A nanobody against a Synechococcales cupin, one substitution at a time

The target was a cupin from Synechococcales, possibly a single domain of the protein: MNRFAIGLLALGTLSGSTSFAHNYEGGITADPITIQNQSTDVLGNPFDYAEGTPSVKPLNVTLWPGEETNWHQHNVPLWVYVTEGSFVVDYGSKGEKTFSKCMSYLEPMNWCHKGINGTKQSKAIIVYMGQVGIEDHTDCKRQ

The starting nanobody, numbered sequentially like the target, was: QVQLQESGGGLVQPGGSLRLSCAASGTTVSLSNMGWYRQAPGKERELVASILRLGTLDYAESVEGRFTISRDNVKNTLYLQMNSLKPEDTAMYYCRDKSTKSWGQGTQVTVSS

All structures and binding changes described here were computational predictions, not experimental observations.

L31N, in CDR1, was predicted to be beneficial for binding relative to the starting design. The leucine had only grazed target R142, whereas the asparagine hydrogen-bonded to it. A polar side chain probably made a better neighbour for the charged arginine. This variant became the parent, the best design so far and the basis for further substitutions.

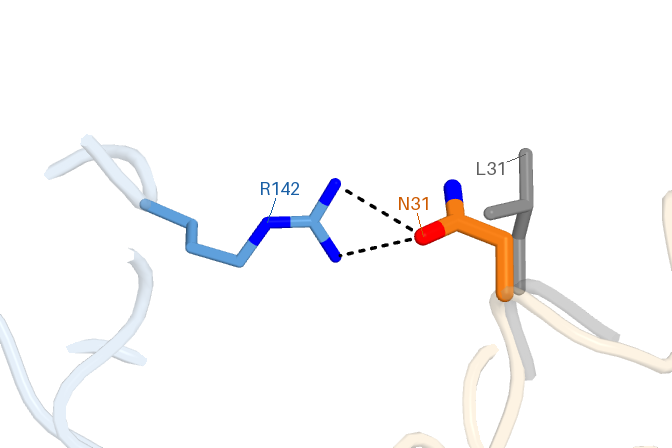
L31N beside target R142, with the old side chain in gray, the new one in orange and target residues in blue. Here and below, any dashes link polar atoms that lie close in one sampled model; the text counts only contacts that most of the models share.

With T56F in place, the target was predicted to be engaged far worse than by the parent. This CDR2 threonine had hydrogen-bonded to target E96, and the variant could not be placed reliably on the target. Phenylalanine is bulkier and lacks the hydroxyl, and either difference could have mattered.

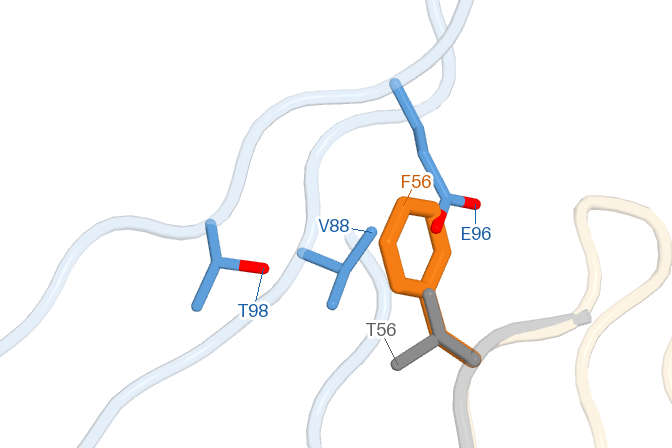
T56F laid onto the parent's pose, with target V88, E96 and T98.

Y59L, also in CDR2, seemed to leave the computed affinity intact. The tyrosine had hydrogen-bonded to target T119 through its backbone, whereas the leucine made only glancing contact there, and binder N33 gained packing against target E68. The aromatic ring was apparently dispensable, but with no clear gain the parent was retained.

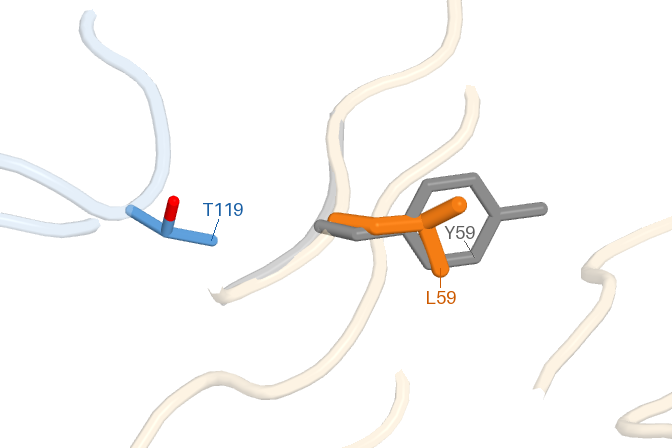
Y59L beside target T119.

L52F was likely neutral for predicted binding. The phenylalanine rested against target V88 and I116, just as this CDR2 leucine had, suggesting that the nonpolar patch accepted either side chain. Elsewhere, binder N33 gained contact with target I116, while binder K98 lost its packing and salt bridge with target E68. The leucine stayed.

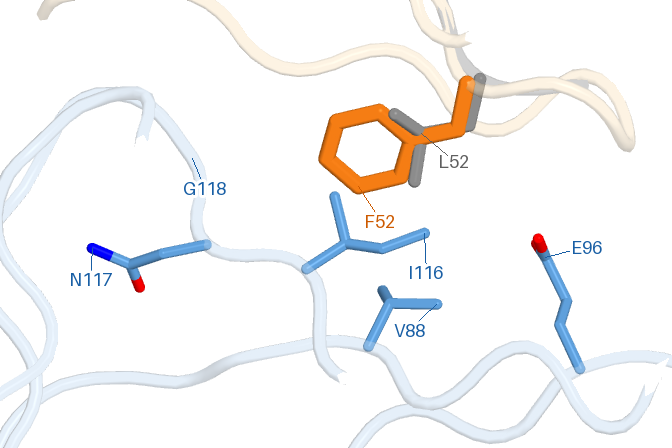
L52F among target V88, E96, I116, N117 and G118.

With T56L, modelled engagement of the target was far poorer than the parent's. The leucine lay against target V88 but could not replace the threonine's hydrogen bond to target E96. Together with T56F, this suggested that the position needed a small hydrogen-bond donor, for which a larger hydrophobic group was no replacement.

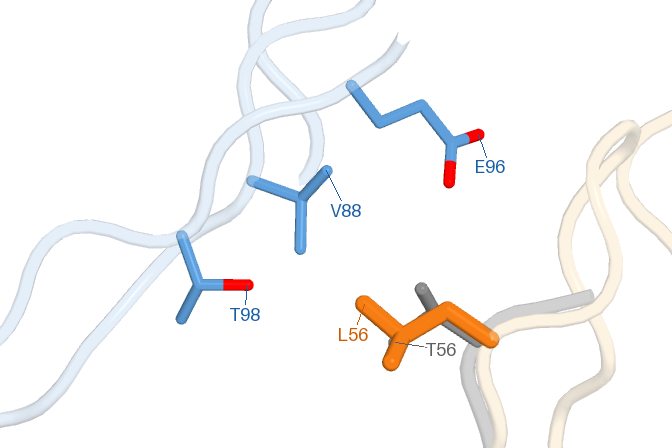
T56L with target V88, E96 and T98.

R53I seemed to diminish the predicted affinity sharply. This CDR2 arginine had formed a salt bridge with target D90, hydrogen-bonded to the backbone of target G92 and lain against target R142 despite their like charges. An isoleucine side chain could supply neither polar interaction, and no dependable binding arrangement emerged.

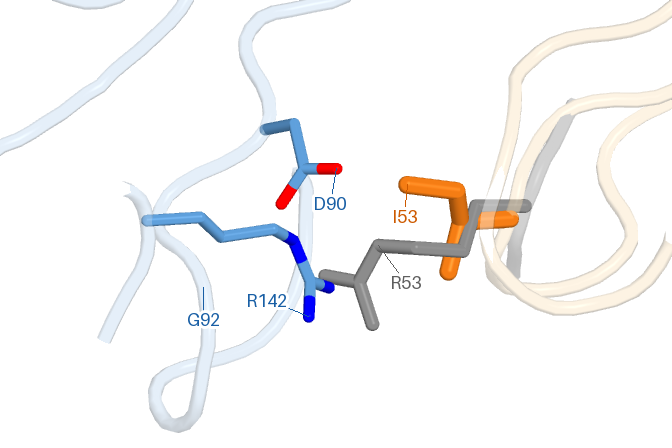
R53I with target D90, G92 and R142.

R53N was predicted to be highly detrimental to binding, and this complex too was uncertain. Asparagine can donate hydrogen bonds, but it is short and uncharged, so it could not reproduce the salt bridge to target D90. Polarity alone appeared insufficient.

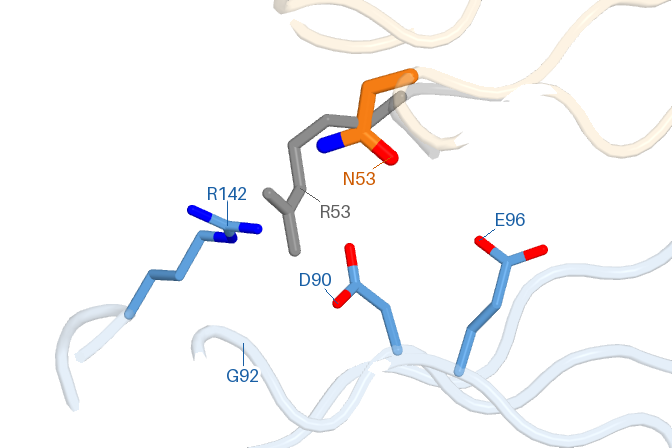
R53N with target D90, G92, E96 and R142.

With S99W in CDR3, the target was expected to be held far less well than by the parent. The serine had only brushed target E68. The tryptophan reached target W71 and K114, and binder N33 gained packing against target E68. These added contacts did not explain the loss, a reminder that touching more of a target need not improve a design.

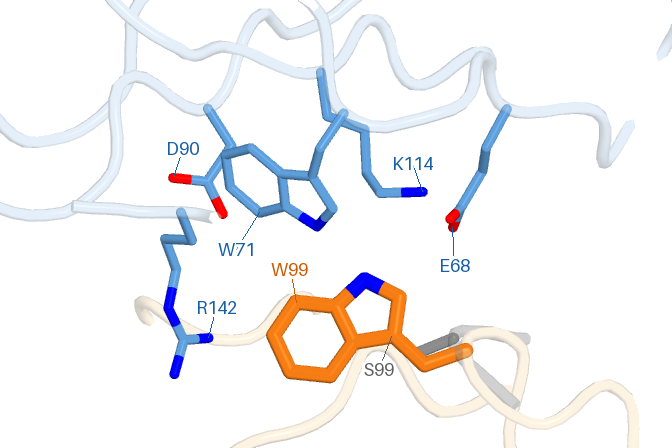
S99W among target E68, W71, D90, K114 and R142.

S99R appeared to cut the computed affinity steeply. Although the serine had sat near the acidic target E68, the arginine found no lasting partner. Binder N33 gained packing against that glutamate and binder K98 hydrogen-bonded to the backbone of target G66, so again the contacts offered little explanation. Both replacements were much larger than serine, hinting that size was the difficulty.

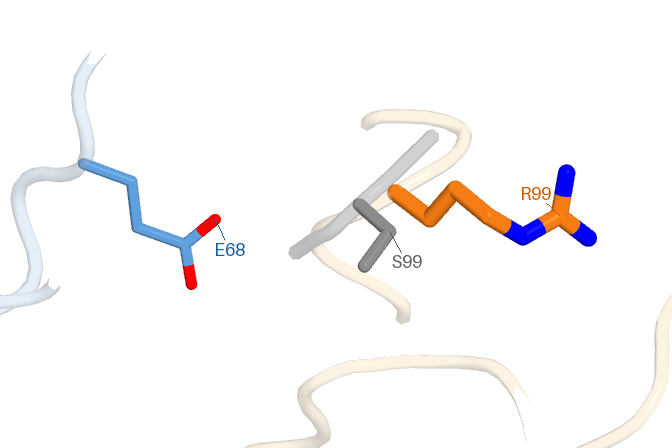
S99R near target E68.

D58F, in CDR2, was predicted to benefit binding relative to the parent. The aspartate had lain against target T119 and hydrogen-bonded to its side chain and backbone. The phenylalanine instead settled against target V88, N117 and G118. Its ring plausibly extended the nonpolar contact that binder L52 made at V88, outweighing hydrogen bonds that water could also have supplied. The new parent carried L31N + D58F.

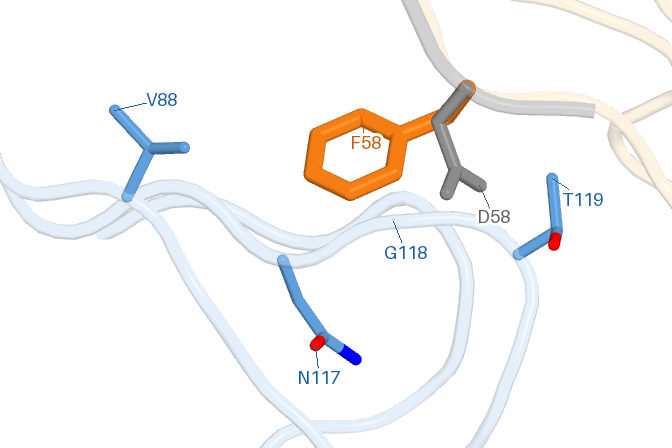
D58F with target V88, N117, G118 and T119.

With R53T in this parent, predicted engagement of the target was far worse. The arginine's links to target D90, G92 and R142 gave way to a complex that could not be modelled with confidence. Threonine's hydroxyl presumably lacked both the reach and the charge to stand in for the guanidinium group.

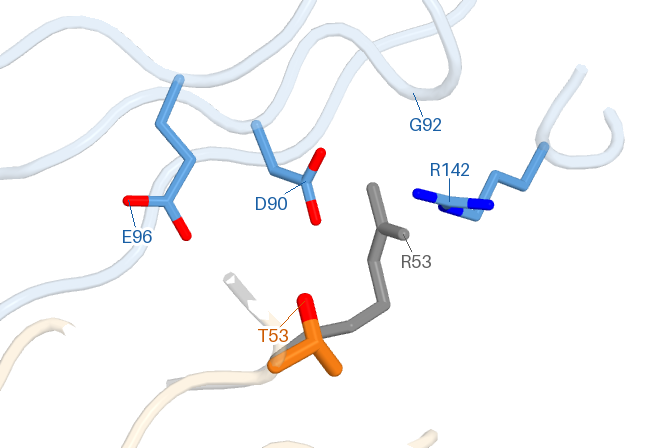
R53T with target D90, G92, E96 and R142.

R53H seemed to weaken the modelled affinity greatly, again leaving the binder's position unresolved. Histidine offers a flat, nitrogen-containing group, but it is shorter than arginine and mostly uncharged at neutral pH, making it an unlikely salt-bridge partner for target D90.

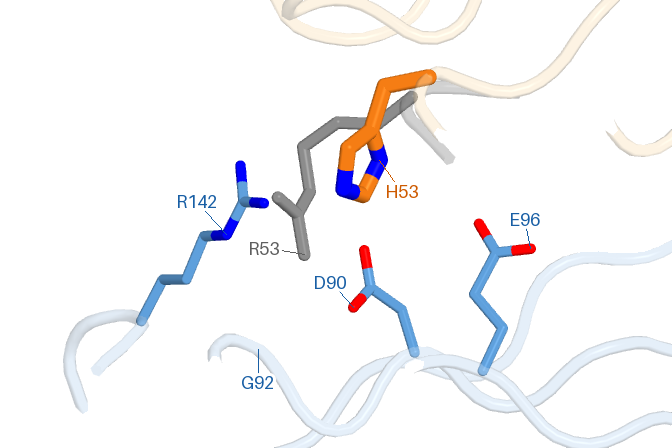
R53H with target D90, G92, E96 and R142.

L54G was likely detrimental to binding in the predictions. This CDR2 leucine had covered target G95 and E96. The glycine formed a backbone hydrogen bond to target E96, and binder L52 also came to rest against that residue. These gains apparently failed to make up for the missing side chain, and glycine may also have loosened the loop. The parent was unchanged.

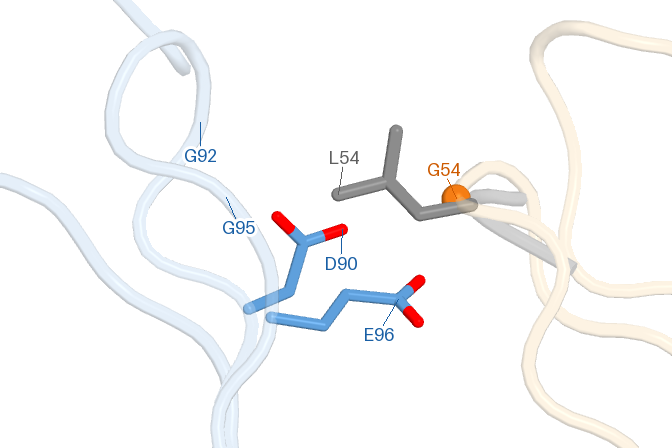
L54G with target D90, G92, G95 and E96.

With K98Q in CDR3, the target was predicted to be engaged better than by the parent. The lysine had lain against target E68 and formed a salt bridge with it, whereas the glutamine sat against target G66. Binder R96 gained a salt bridge with target E67 and a hydrogen bond to the G66 backbone. Binder N33 also gained contact with target I116, while binder A60 lost its contact with target T119. The benefit may therefore have been indirect, with removal of the lysine letting the nearby arginine engage this acidic loop. The parent now carried L31N + D58F + K98Q.

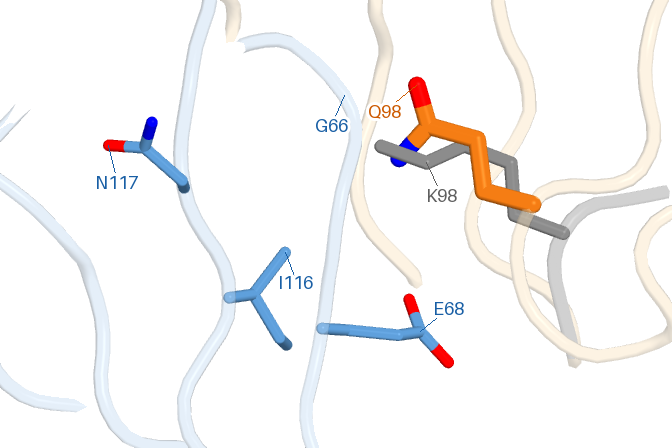
K98Q with target G66, E68, I116 and N117.

N31D seemed to leave the predicted affinity about where it was. The hydrogen bond to target R142 became a salt bridge, and binder S99 gained a hydrogen bond to target K114. The extra attraction may have been offset by the cost of drawing a charged group away from water. Asparagine was retained.

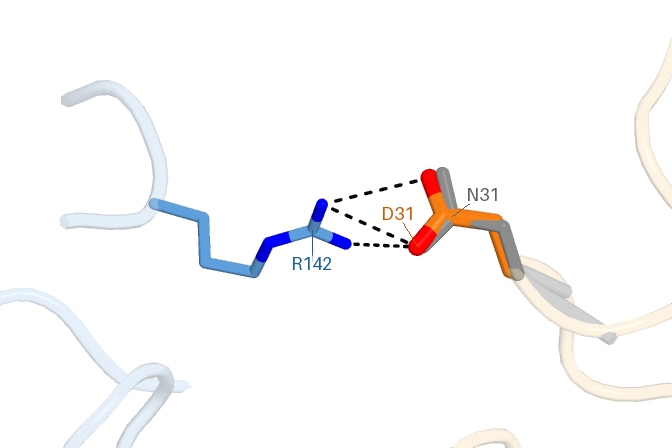
N31D beside target R142.

N31E was likewise predicted to be neutral for binding. The longer glutamate also replaced the hydrogen bond with a salt bridge to target R142. Since asparagine, aspartate and glutamate fared alike, a polar partner for that arginine appeared to matter more than its charge or exact length. The parent stood.

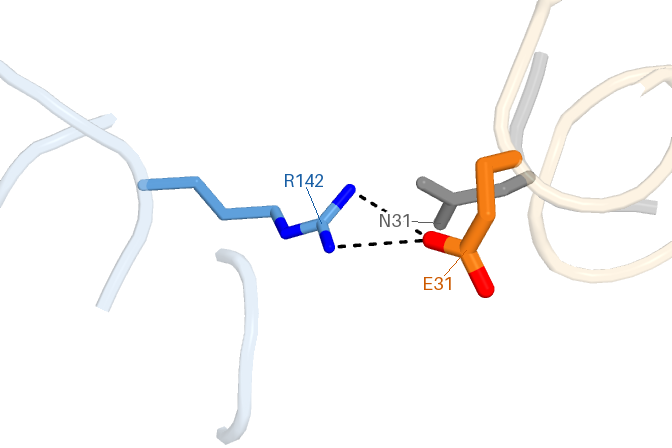
N31E beside target R142.

With R53K, computed engagement of the target was far worse than the parent's. Lysine kept the positive charge near target R142 but lost the arginine's packing against it and the salt bridge to target D90. Binder N31 also lost its hydrogen bond to target R142. With the other substitutions at this position, this pointed to a need for arginine itself, whose flat guanidinium group can pair with a carboxylate while resting against another arginine.

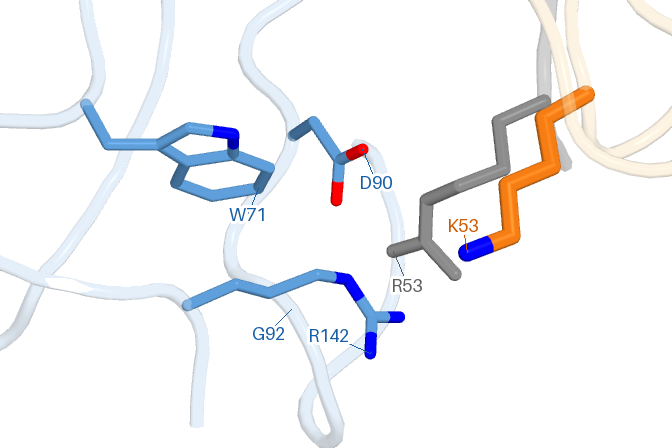
R53K with target W71, D90, G92 and R142.

The best design overall carried L31N + D58F + K98Q. It had a confidently modelled interface and was predicted to bind far better than the starting nanobody.

Its sequence was: QVQLQESGGGLVQPGGSLRLSCAASGTTVSNSNMGWYRQAPGKERELVASILRLGTLFYAESVEGRFTISRDNVKNTLYLQMNSLKPEDTAMYYCRDQSTKSWGQGTQVTVSS

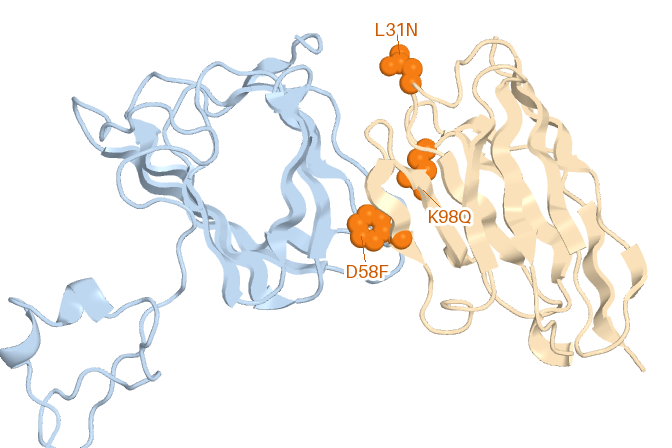
The final complex, with the target in pale blue, the binder in pale orange and side chains that differ from the start as orange spheres.

The predictions favored an interface centred on CDR2. Binder position 53 needed arginine to pair with target D90, and even lysine was a poor replacement. Position 56 favored a small hydrogen-bond donor, threonine, facing target E96, while position 54 did better with leucine than glycine over target G95 and E96. The nonpolar surface around target V88 suited leucine or phenylalanine at binder position 52 and phenylalanine at 58. Position 59 accepted either tyrosine or leucine.

Around that core, the predictions favored a polar hydrogen-bond acceptor, neutral or acidic, at binder position 31 beside target R142. They preferred glutamine to lysine at binder position 98, with binder R96 engaging target G66 and E67, and kept a small serine at 99, which joined binder N33 in hydrogen-bonding to target E68 in the final model. The changes they argued against were replacing binder R53, putting large hydrophobic groups at 56, removing the side chain at 54 and adding bulk at 99.